User: The target is a helix-turn-helix transcriptional regulator from Pseudomonas, and the binder is a nanobody.

Target sequence: MPAPHACRAPPPLGRGPVARVQALLADRLQDAPDLEEMAALVGVSRFHLLRAFQKETGLSPRQWAMQLRTCRARGLLRAGVPATDVAHALGFADQSHLNRHFRAAYGITPR

Starting nanobody: QVQLVESGGGLVQPGGSLRLSCAASGFTLGEYLTYWVRQAPGKGPEWLSHMTARRGRTKYTDSVKGRFTISRDNAKNTLYLQMNSLKPDDTAVYYCVAFDFDTYQKPYWGQGTQVTVSS

Predicted starting complex, target first:
């Protein structure tokens, strides 16, 4: 199986709207803001933000946040954190929701 | 110089209470996922309670739920564990742990504080 994407820290605080939204999402994975709030915070329309985000990352903000969430879940699981705690900490609805996305990303269920 | 320093451990009788503190320096504690973890002799680590970044949502393992309370004072950059109704089985070294997702490095651990519950 191909390796999943390496977790990336958000770049240092950038000046463009995509970098600013990435930083905001990384800070608030358990309480991610909606698209309207993100667009307002960076001073662009929702349409502009979606297009710019897709162009620069290849993903929607929601998809990008889920990738980051599952990548962080891997780190917590490797540290020994129980899966139910990982789900709570990262804003998954429950362990089953975590398992589904983790399997999609890594091909196995967390233990 | 990132550092976590636990304090407040000691010897206490069964049924007693202790409050553990974890003072953080070099980073803002409220921006990190934080845990209290204990390790008793001859046992693996037990992840007791965590507090999420920013909004501070909490979760407890069943063995301490209702007896222990995690809290955070952002002004003092300090995490707390209030431990009530202590039992001999609570005897362990207690650690605080902070997860830094920005660098994807290993979590930060304190050096631990000993809690001993005995007559």
């Amino acid at each position: 199986m191909p390796a999943p994407h390496a977790c990336r820290a958000p770049p240092p605080l950038g000046r463009g709207p995509v970098a600013r939204v990435q930083a905001l999402l990384a800070d608030r994975l358990q309480d991610a803001p909606d698209l309207e709030e993100m667009a307002a915070l960076v001073g662009v329309s929702r349409f502009h933000l979606l297009r710019a985000f897709q162009k620069e990352t290849g993903l929607s903000p929601r998809q990008w946040a889920m990738q980051l969430r599952t990548c962080r879940a891997r780190g917590l699981l490797r540290a020994g954190v129980p899966a139910t705690d990982v789900a709570h900490a990262l804003g998954f609805a429950d362990q089953s929701h975590l398992n589904r996305h983790f399997r999609a990303a890594y091909g196995i269920t967390p233990r | 110089q990132v550092q976590l320093v636990e304090s407040g451990g000691g010897l206490v009788q069964p049924g007693g209470s202790l409050r553990l503190s974890c003072a953080a320096s070099g980073f803002t504690l409220g921006e990190y996922l934080t845990y209290w973890v204990r390790q008793a002799p001859g046992k693996g680590p037990e992840w007791l309670s965590h507090m999420t970044a920013r909004r501070g949502r909490t979760k407890y393992t069943d063995s301490v739920k209702g007896r222990f309370t995690i809290s955070r004072d952002n002004a003092k950059n300090t995490l707390y564990l209030q431990m009530n109704s202590l039992k001999p089985d609570d005897t362990a070294v207690y650690y605080c742990v902070a997860f830094d997702f920005d660098t994807y490095q290993k979590p930060y651990w304190g050096q631990g504080t000993q809690v001993t519950v005995s007559s």

Where do they meet?

Advisor: The site is mostly helical, with a hydrophobic patch at target L76, A79, V81 and A89 and polar groups at D27, Q30, D31, R72, D85 and H88. Numbering is sequential along each chain, not by an antibody scheme. Every structure and binding effect here is a computational prediction, not a measurement.

User: Call the best design so far the parent sequence, and build each candidate on it. Tell me if Y35R in CDR1 compromises binding.

Advisor: Yes, predicted binding is severely compromised. Y35 lies against target V81 and D85 and hydrogen-bonds to the latter. Arginine could in principle pair with that aspartate, but the candidate has no reliable pose, suggesting that the ring matters.

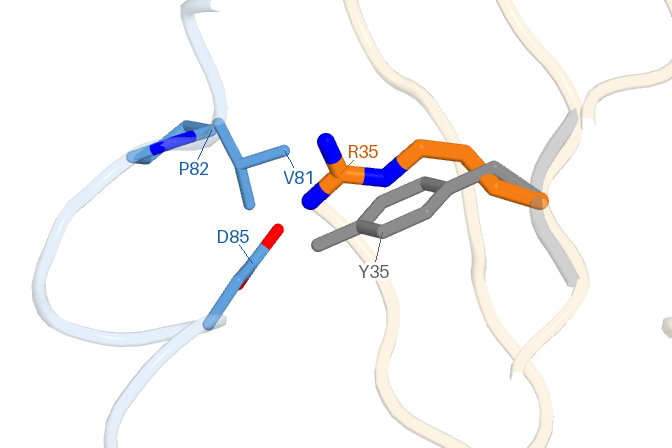
Y35R is laid onto the parent pose, with the old side chain gray, the new one orange, and target V81, P82 and D85 blue. These views use one predicted model apiece and draw its polar contacts as dashes; the discussion ignores those that don't recur across predictions.

User: How does a candidate with F99R and Y104F, both in CDR3, compare with the parent sequence?

Advisor: Its predicted affinity falls far short. In the parent, F99 covers target L76, A79 and V81, and Y104 meets target C7; the candidate cannot be placed with confidence. A charge on the hydrophobic patch is a plausible cause, though neither mutation is isolated.

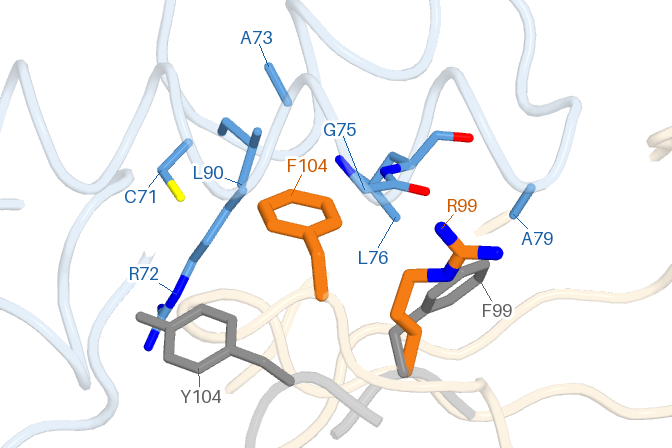
F99R and Y104F are overlaid on the parent pose near target R72, L76 and A79.

User: Would adopting T52N and K59R in CDR2 improve our hit?

Advisor: No, it is a predicted setback. Position 52 trades packing against target A89 for a hydrogen bond to target Q30. R59 keeps the lysine's contacts with target D85 and H88, including the D85 salt bridge. The lost packing may matter, but either mutation could be responsible.

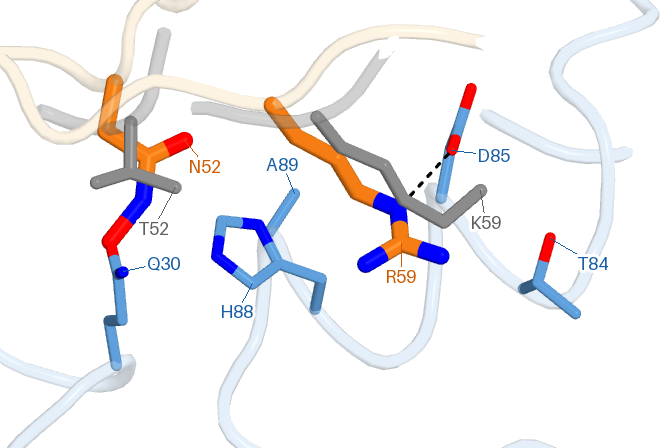
T52N and K59R appear with target Q30, D85, H88 and A89.

User: Does T52F do anything to binding at all?

Advisor: Yes, it greatly weakens modelled binding. The small threonine rests on target A89, while phenylalanine leaves no dependable pose. There may be too little room for a ring.

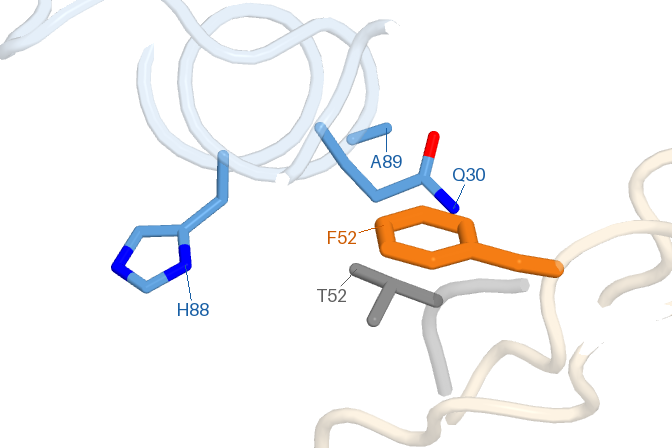
T52F is shown beside target Q30, H88 and A89.

User: Which direction does affinity move with K59Q and Y104H?

Advisor: Sharply downward, in the prediction. K59 forms a salt bridge with target D85 and leans on target H88, while Y104 contacts target C7. The candidate's placement is uncertain. Glutamine cannot supply that charge pairing, although the histidine may also contribute.

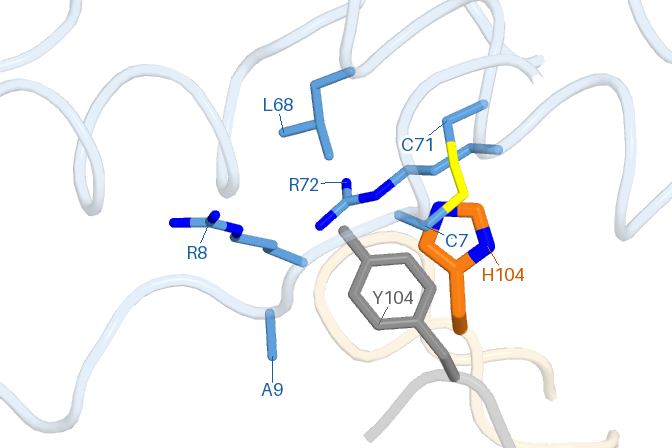
Y104H is superimposed on the parent pose near target C7, A9 and R72.

User: Would you expect F99Y to help this binder engage the target?

Advisor: No, it is expected to hinder engagement, and no trustworthy pose emerges. Tyrosine adds just a hydroxyl to the ring that sits on target L76, A79 and V81, so this patch may resist burying a polar group.

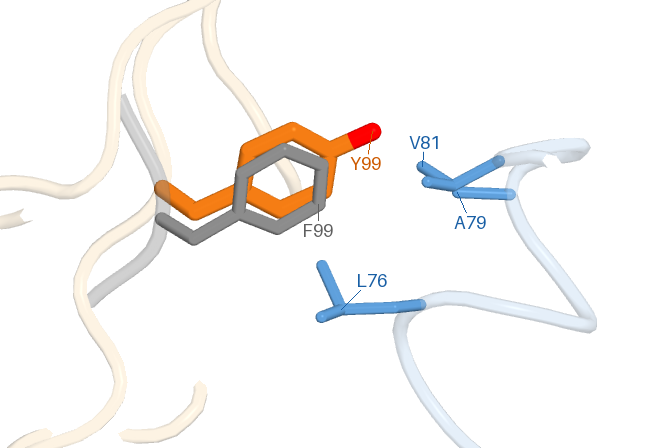
F99Y is drawn with target L76, A79 and V81.

User: Tell me if D102T in CDR3 compromises binding.

Advisor: No, computed binding is about the same. D102 only grazes target A9 and R72, and threonine makes no lasting contact. Binder T52 and R57 gain packing on target Q30 without apparent benefit. The starting nanobody remains the parent sequence.

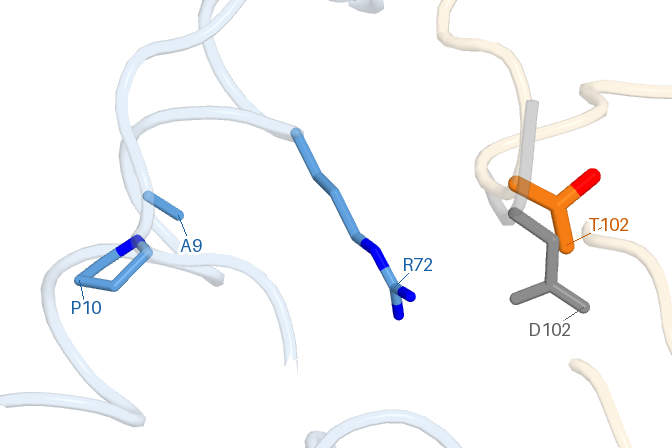
D102T appears near target A9, P10 and R72.

User: How does Y35L compare with the parent sequence in affinity?

Advisor: It is predicted to fall far short, with no reliable pose. Leucine is hydrophobic enough for target V81 but cannot hydrogen-bond to target D85. Together with Y35R, this suggests that the position needs tyrosine's combination of ring and hydroxyl.

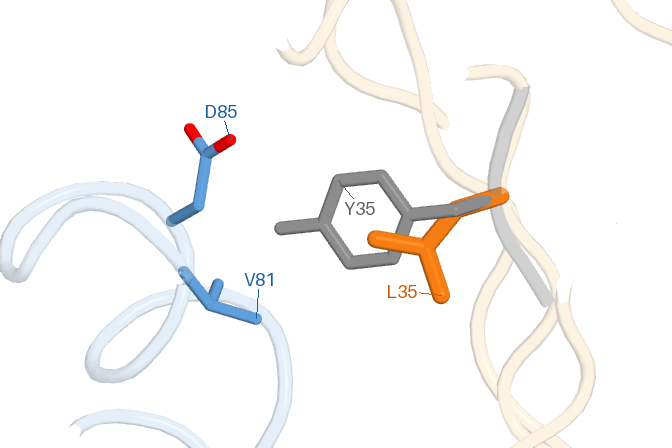
Y35L is laid onto the parent pose beside target V81 and D85.

User: Would switching to F101L in CDR3 improve our hit?

Advisor: Yes, it is a predicted improvement, and it becomes the parent sequence. F101 rests against target R72, L76 and L90, whereas L101 makes a backbone hydrogen bond to R72. The smaller side chain may let the loop settle where that bond can form.

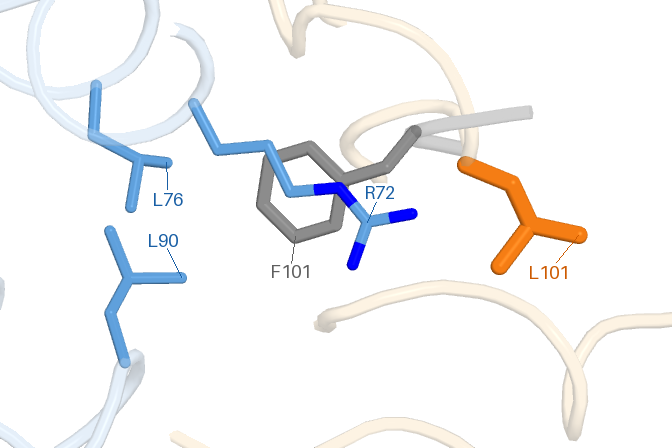
F101L is shown with target R72, L76 and L90.

User: Does R57L in CDR2, together with F99D, do anything to binding?

Advisor: Yes, it drastically weakens predicted binding, leaving the pose unresolved. In the parent, R57 contacts target Q30 and F99 covers the hydrophobic patch. Burying a carboxylate there is probably costly, though the effect of R57L cannot be separated.

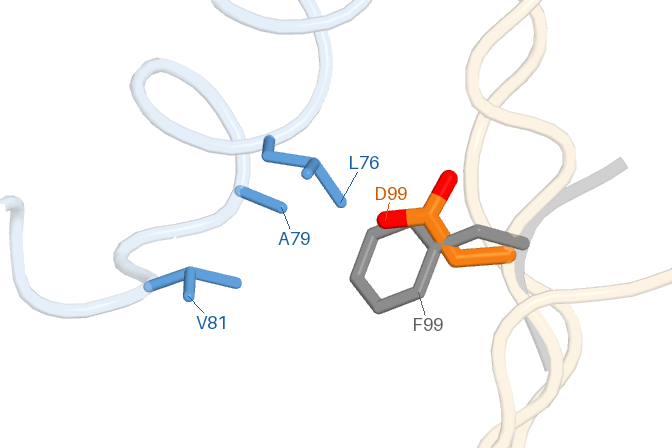
F99D is overlaid on the parent pose by target L76, A79 and V81.

User: Which way does affinity move with A53P in CDR2 and Q105V in CDR3?

Advisor: Upward, as modelled, and both join the parent sequence. Q105 only brushes target C7 and G75, while valine nestles against target R72, G75 and L76. Position 53 goes from no stable contact to a light touch on target Q30. Binder R55 gains packing on target D31, and binder Y104 loses it on target R72. Wider hydrophobic coverage may help, as may a loop stiffened by proline.

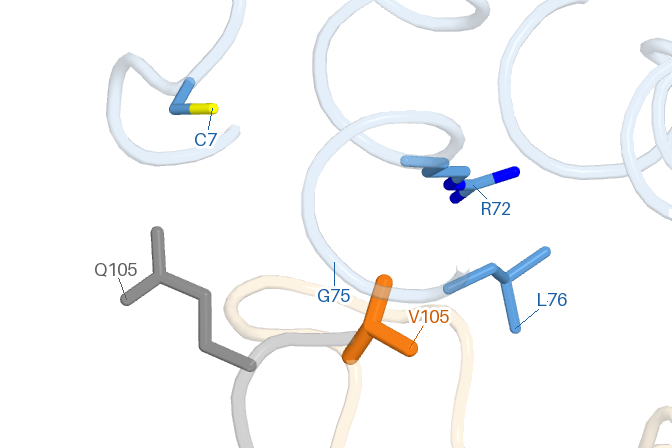
Q105V appears with target C7, R72, G75 and L76.

User: Would you expect R57Y to help engagement?

Advisor: No, it is expected to hinder it badly. R57 merely skims target Q30, D31 and H88, yet the tyrosine candidate has no convincing pose. Those faint contacts do not explain so large a loss.

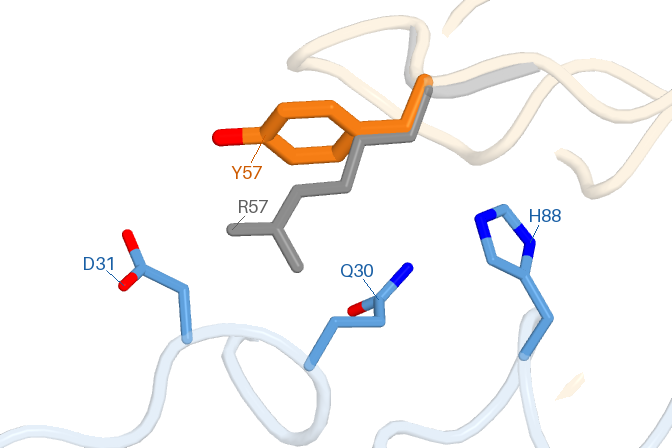
R57Y is superimposed on the parent pose near target Q30, D31 and H88.

User: Tell me if T103G in CDR3 compromises binding.

Advisor: It doesn't; it strengthens predicted binding and is carried forward. Threonine has no persistent contact and glycine scarcely reaches target C7, so contacts explain little. Glycine may allow a more favorable turn in the loop.

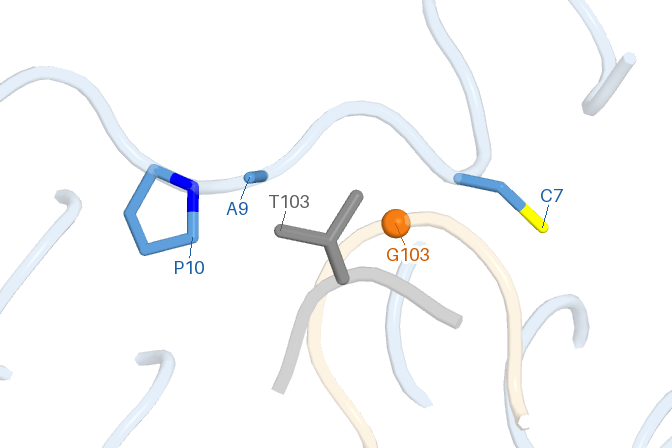
T103G is drawn beside target C7, A9 and P10.

User: How does L101T compare with the parent sequence?

Advisor: It falls short in computed affinity. In this parent, L101 lies against target R72 and L76. Threonine keeps the packing and backbone hydrogen bond with R72 but loses L76, suggesting that leucine's nonpolar reach is useful.

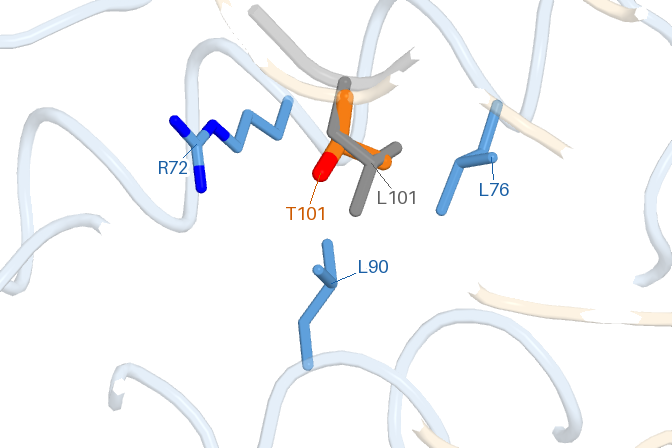
L101T is shown with target R72, L76 and L90.

User: Would taking L33F in CDR1 along with L101S improve our hit?

Advisor: No, it is a large predicted setback. F33 meets target L76 and A89 as leucine does, while S101 retains only the backbone bond to target R72. Binder H50, R55 and V105 also lose packing on target H88, D31 and R72, respectively. The interface seems to loosen, perhaps from added bulk at 33, lost bulk at 101, or both.

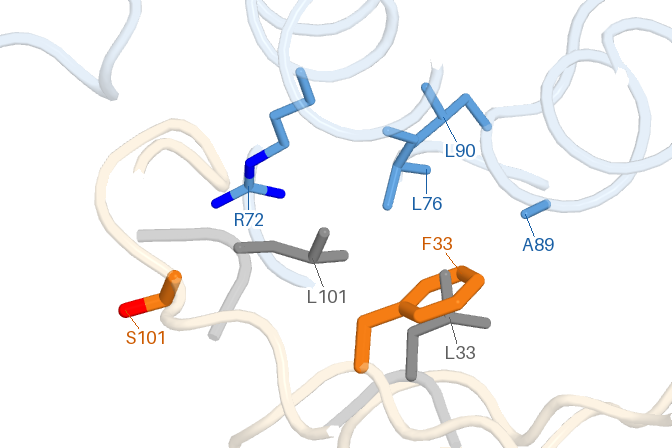
L33F and L101S appear with target R72, L76, A89 and L90.

User: Does R57A do anything to binding at all?

Advisor: Not really; it is predicted to be neutral, and the parent sequence stays. R57 now has a salt bridge with target D31, while alanine just grazes target Q30 and H88. That bridge seems dispensable, so the earlier loss with tyrosine may reflect its bulky ring.

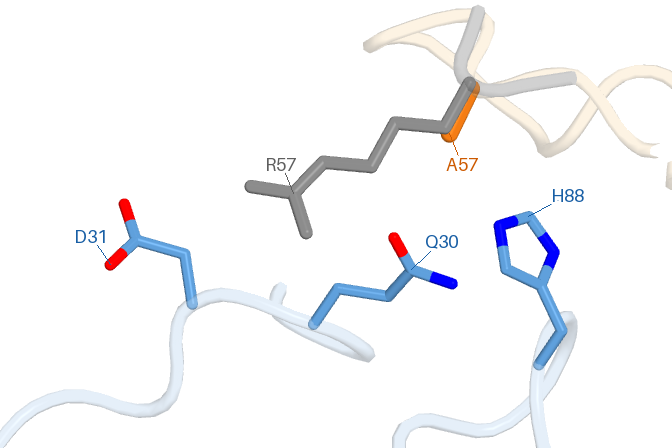
R57A is drawn near target Q30, D31 and H88.

User: Which direction does affinity move with F99W?

Advisor: Steeply downward, by prediction. Tryptophan touches the same target residues, L76, A79 and V81, so the contacts give no explanation. The larger ring may fit the patch poorly.

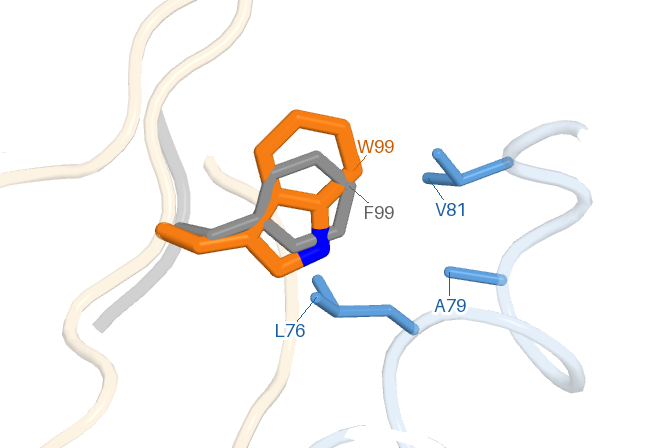
F99W is shown against target L76, A79 and V81.

User: Would you expect F99Y with Y104F to help engagement?

Advisor: No, the pair is expected to hinder it. Y99 stays on the hydrophobic patch, position 104 shifts from target P2 to A6, and binder framework residue W47 loses its hydrogen bond to the backbone of target G80. This agrees with F99Y alone, though Y104F may play a part.

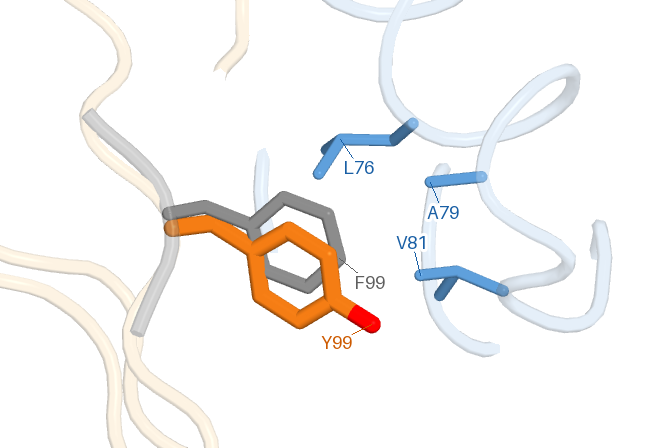
F99Y appears beside target L76, A79 and V81.

User: Tell me if R54Y in CDR2, combined with G103R, compromises binding.

Advisor: Yes, modelled binding suffers heavily. Y54 still lies against target D27 but loses the arginine's salt bridge to it. R103 gives up glycine's faint touch on target C7 and finds no steady partner. Lost charge pairing, reduced loop freedom or both could be responsible.

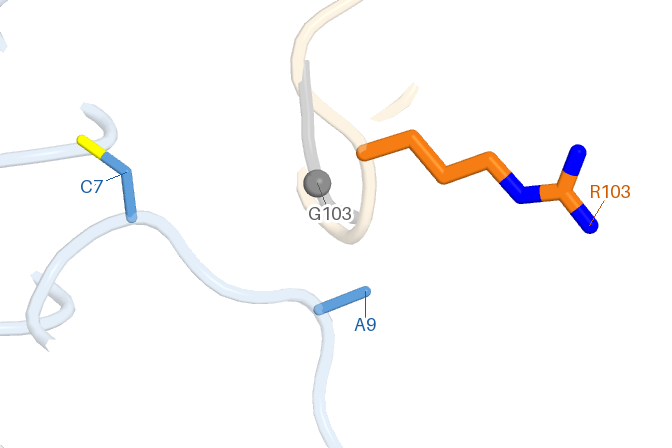
G103R is drawn with target C7 and A9.

User: Which design comes out best overall?

Advisor: The one carrying A53P, F101L, T103G and Q105V. It is predicted to bind far better than the starting nanobody, with a confidently modelled interface.

Final sequence: QVQLVESGGGLVQPGGSLRLSCAASGFTLGEYLTYWVRQAPGKGPEWLSHMTPRRGRTKYTDSVKGRFTISRDNAKNTLYLQMNSLKPDDTAVYYCVAFDLDGYVKPYWGQGTQVTVSS

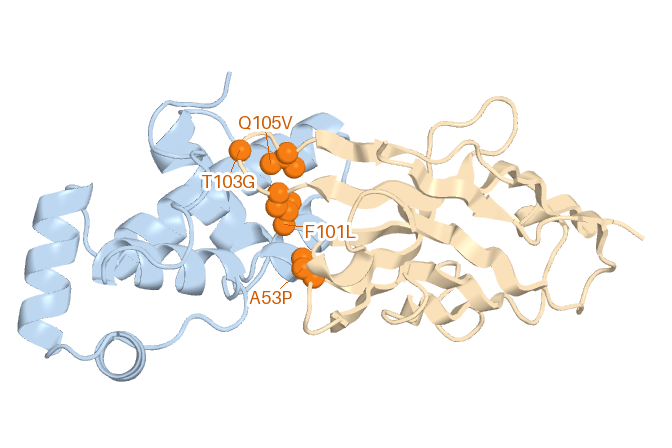
The whole final complex shows the target in pale blue and the binder in pale orange, with side chains that differ from the start as orange spheres.

User: What does this target want from a binder?

Advisor: The predictions favor closely fitted nonpolar side chains around target L76: phenylalanine at binder position 99 and leucine at 101, accompanied by L33 and V105. Glycine suits position 103, perhaps by letting CDR3 settle.

Around that core, they favor tyrosine at 35 for target V81 and D85. The best model also keeps binder W47 against target G80, V81 and P82, and binder H50 hydrogen-bonded to target H88. Positive binder residues R54, R55 and K59 pair with target D27, D31 and D85, respectively, while the charge at 57 appears optional.

They argue against polar or larger residues at 99, arginine or leucine at 35, small polar residues at 101, and aromatic rings at 52 or 57. Removing the charge at 54 or 59 also looks risky, although that evidence comes only from paired mutations.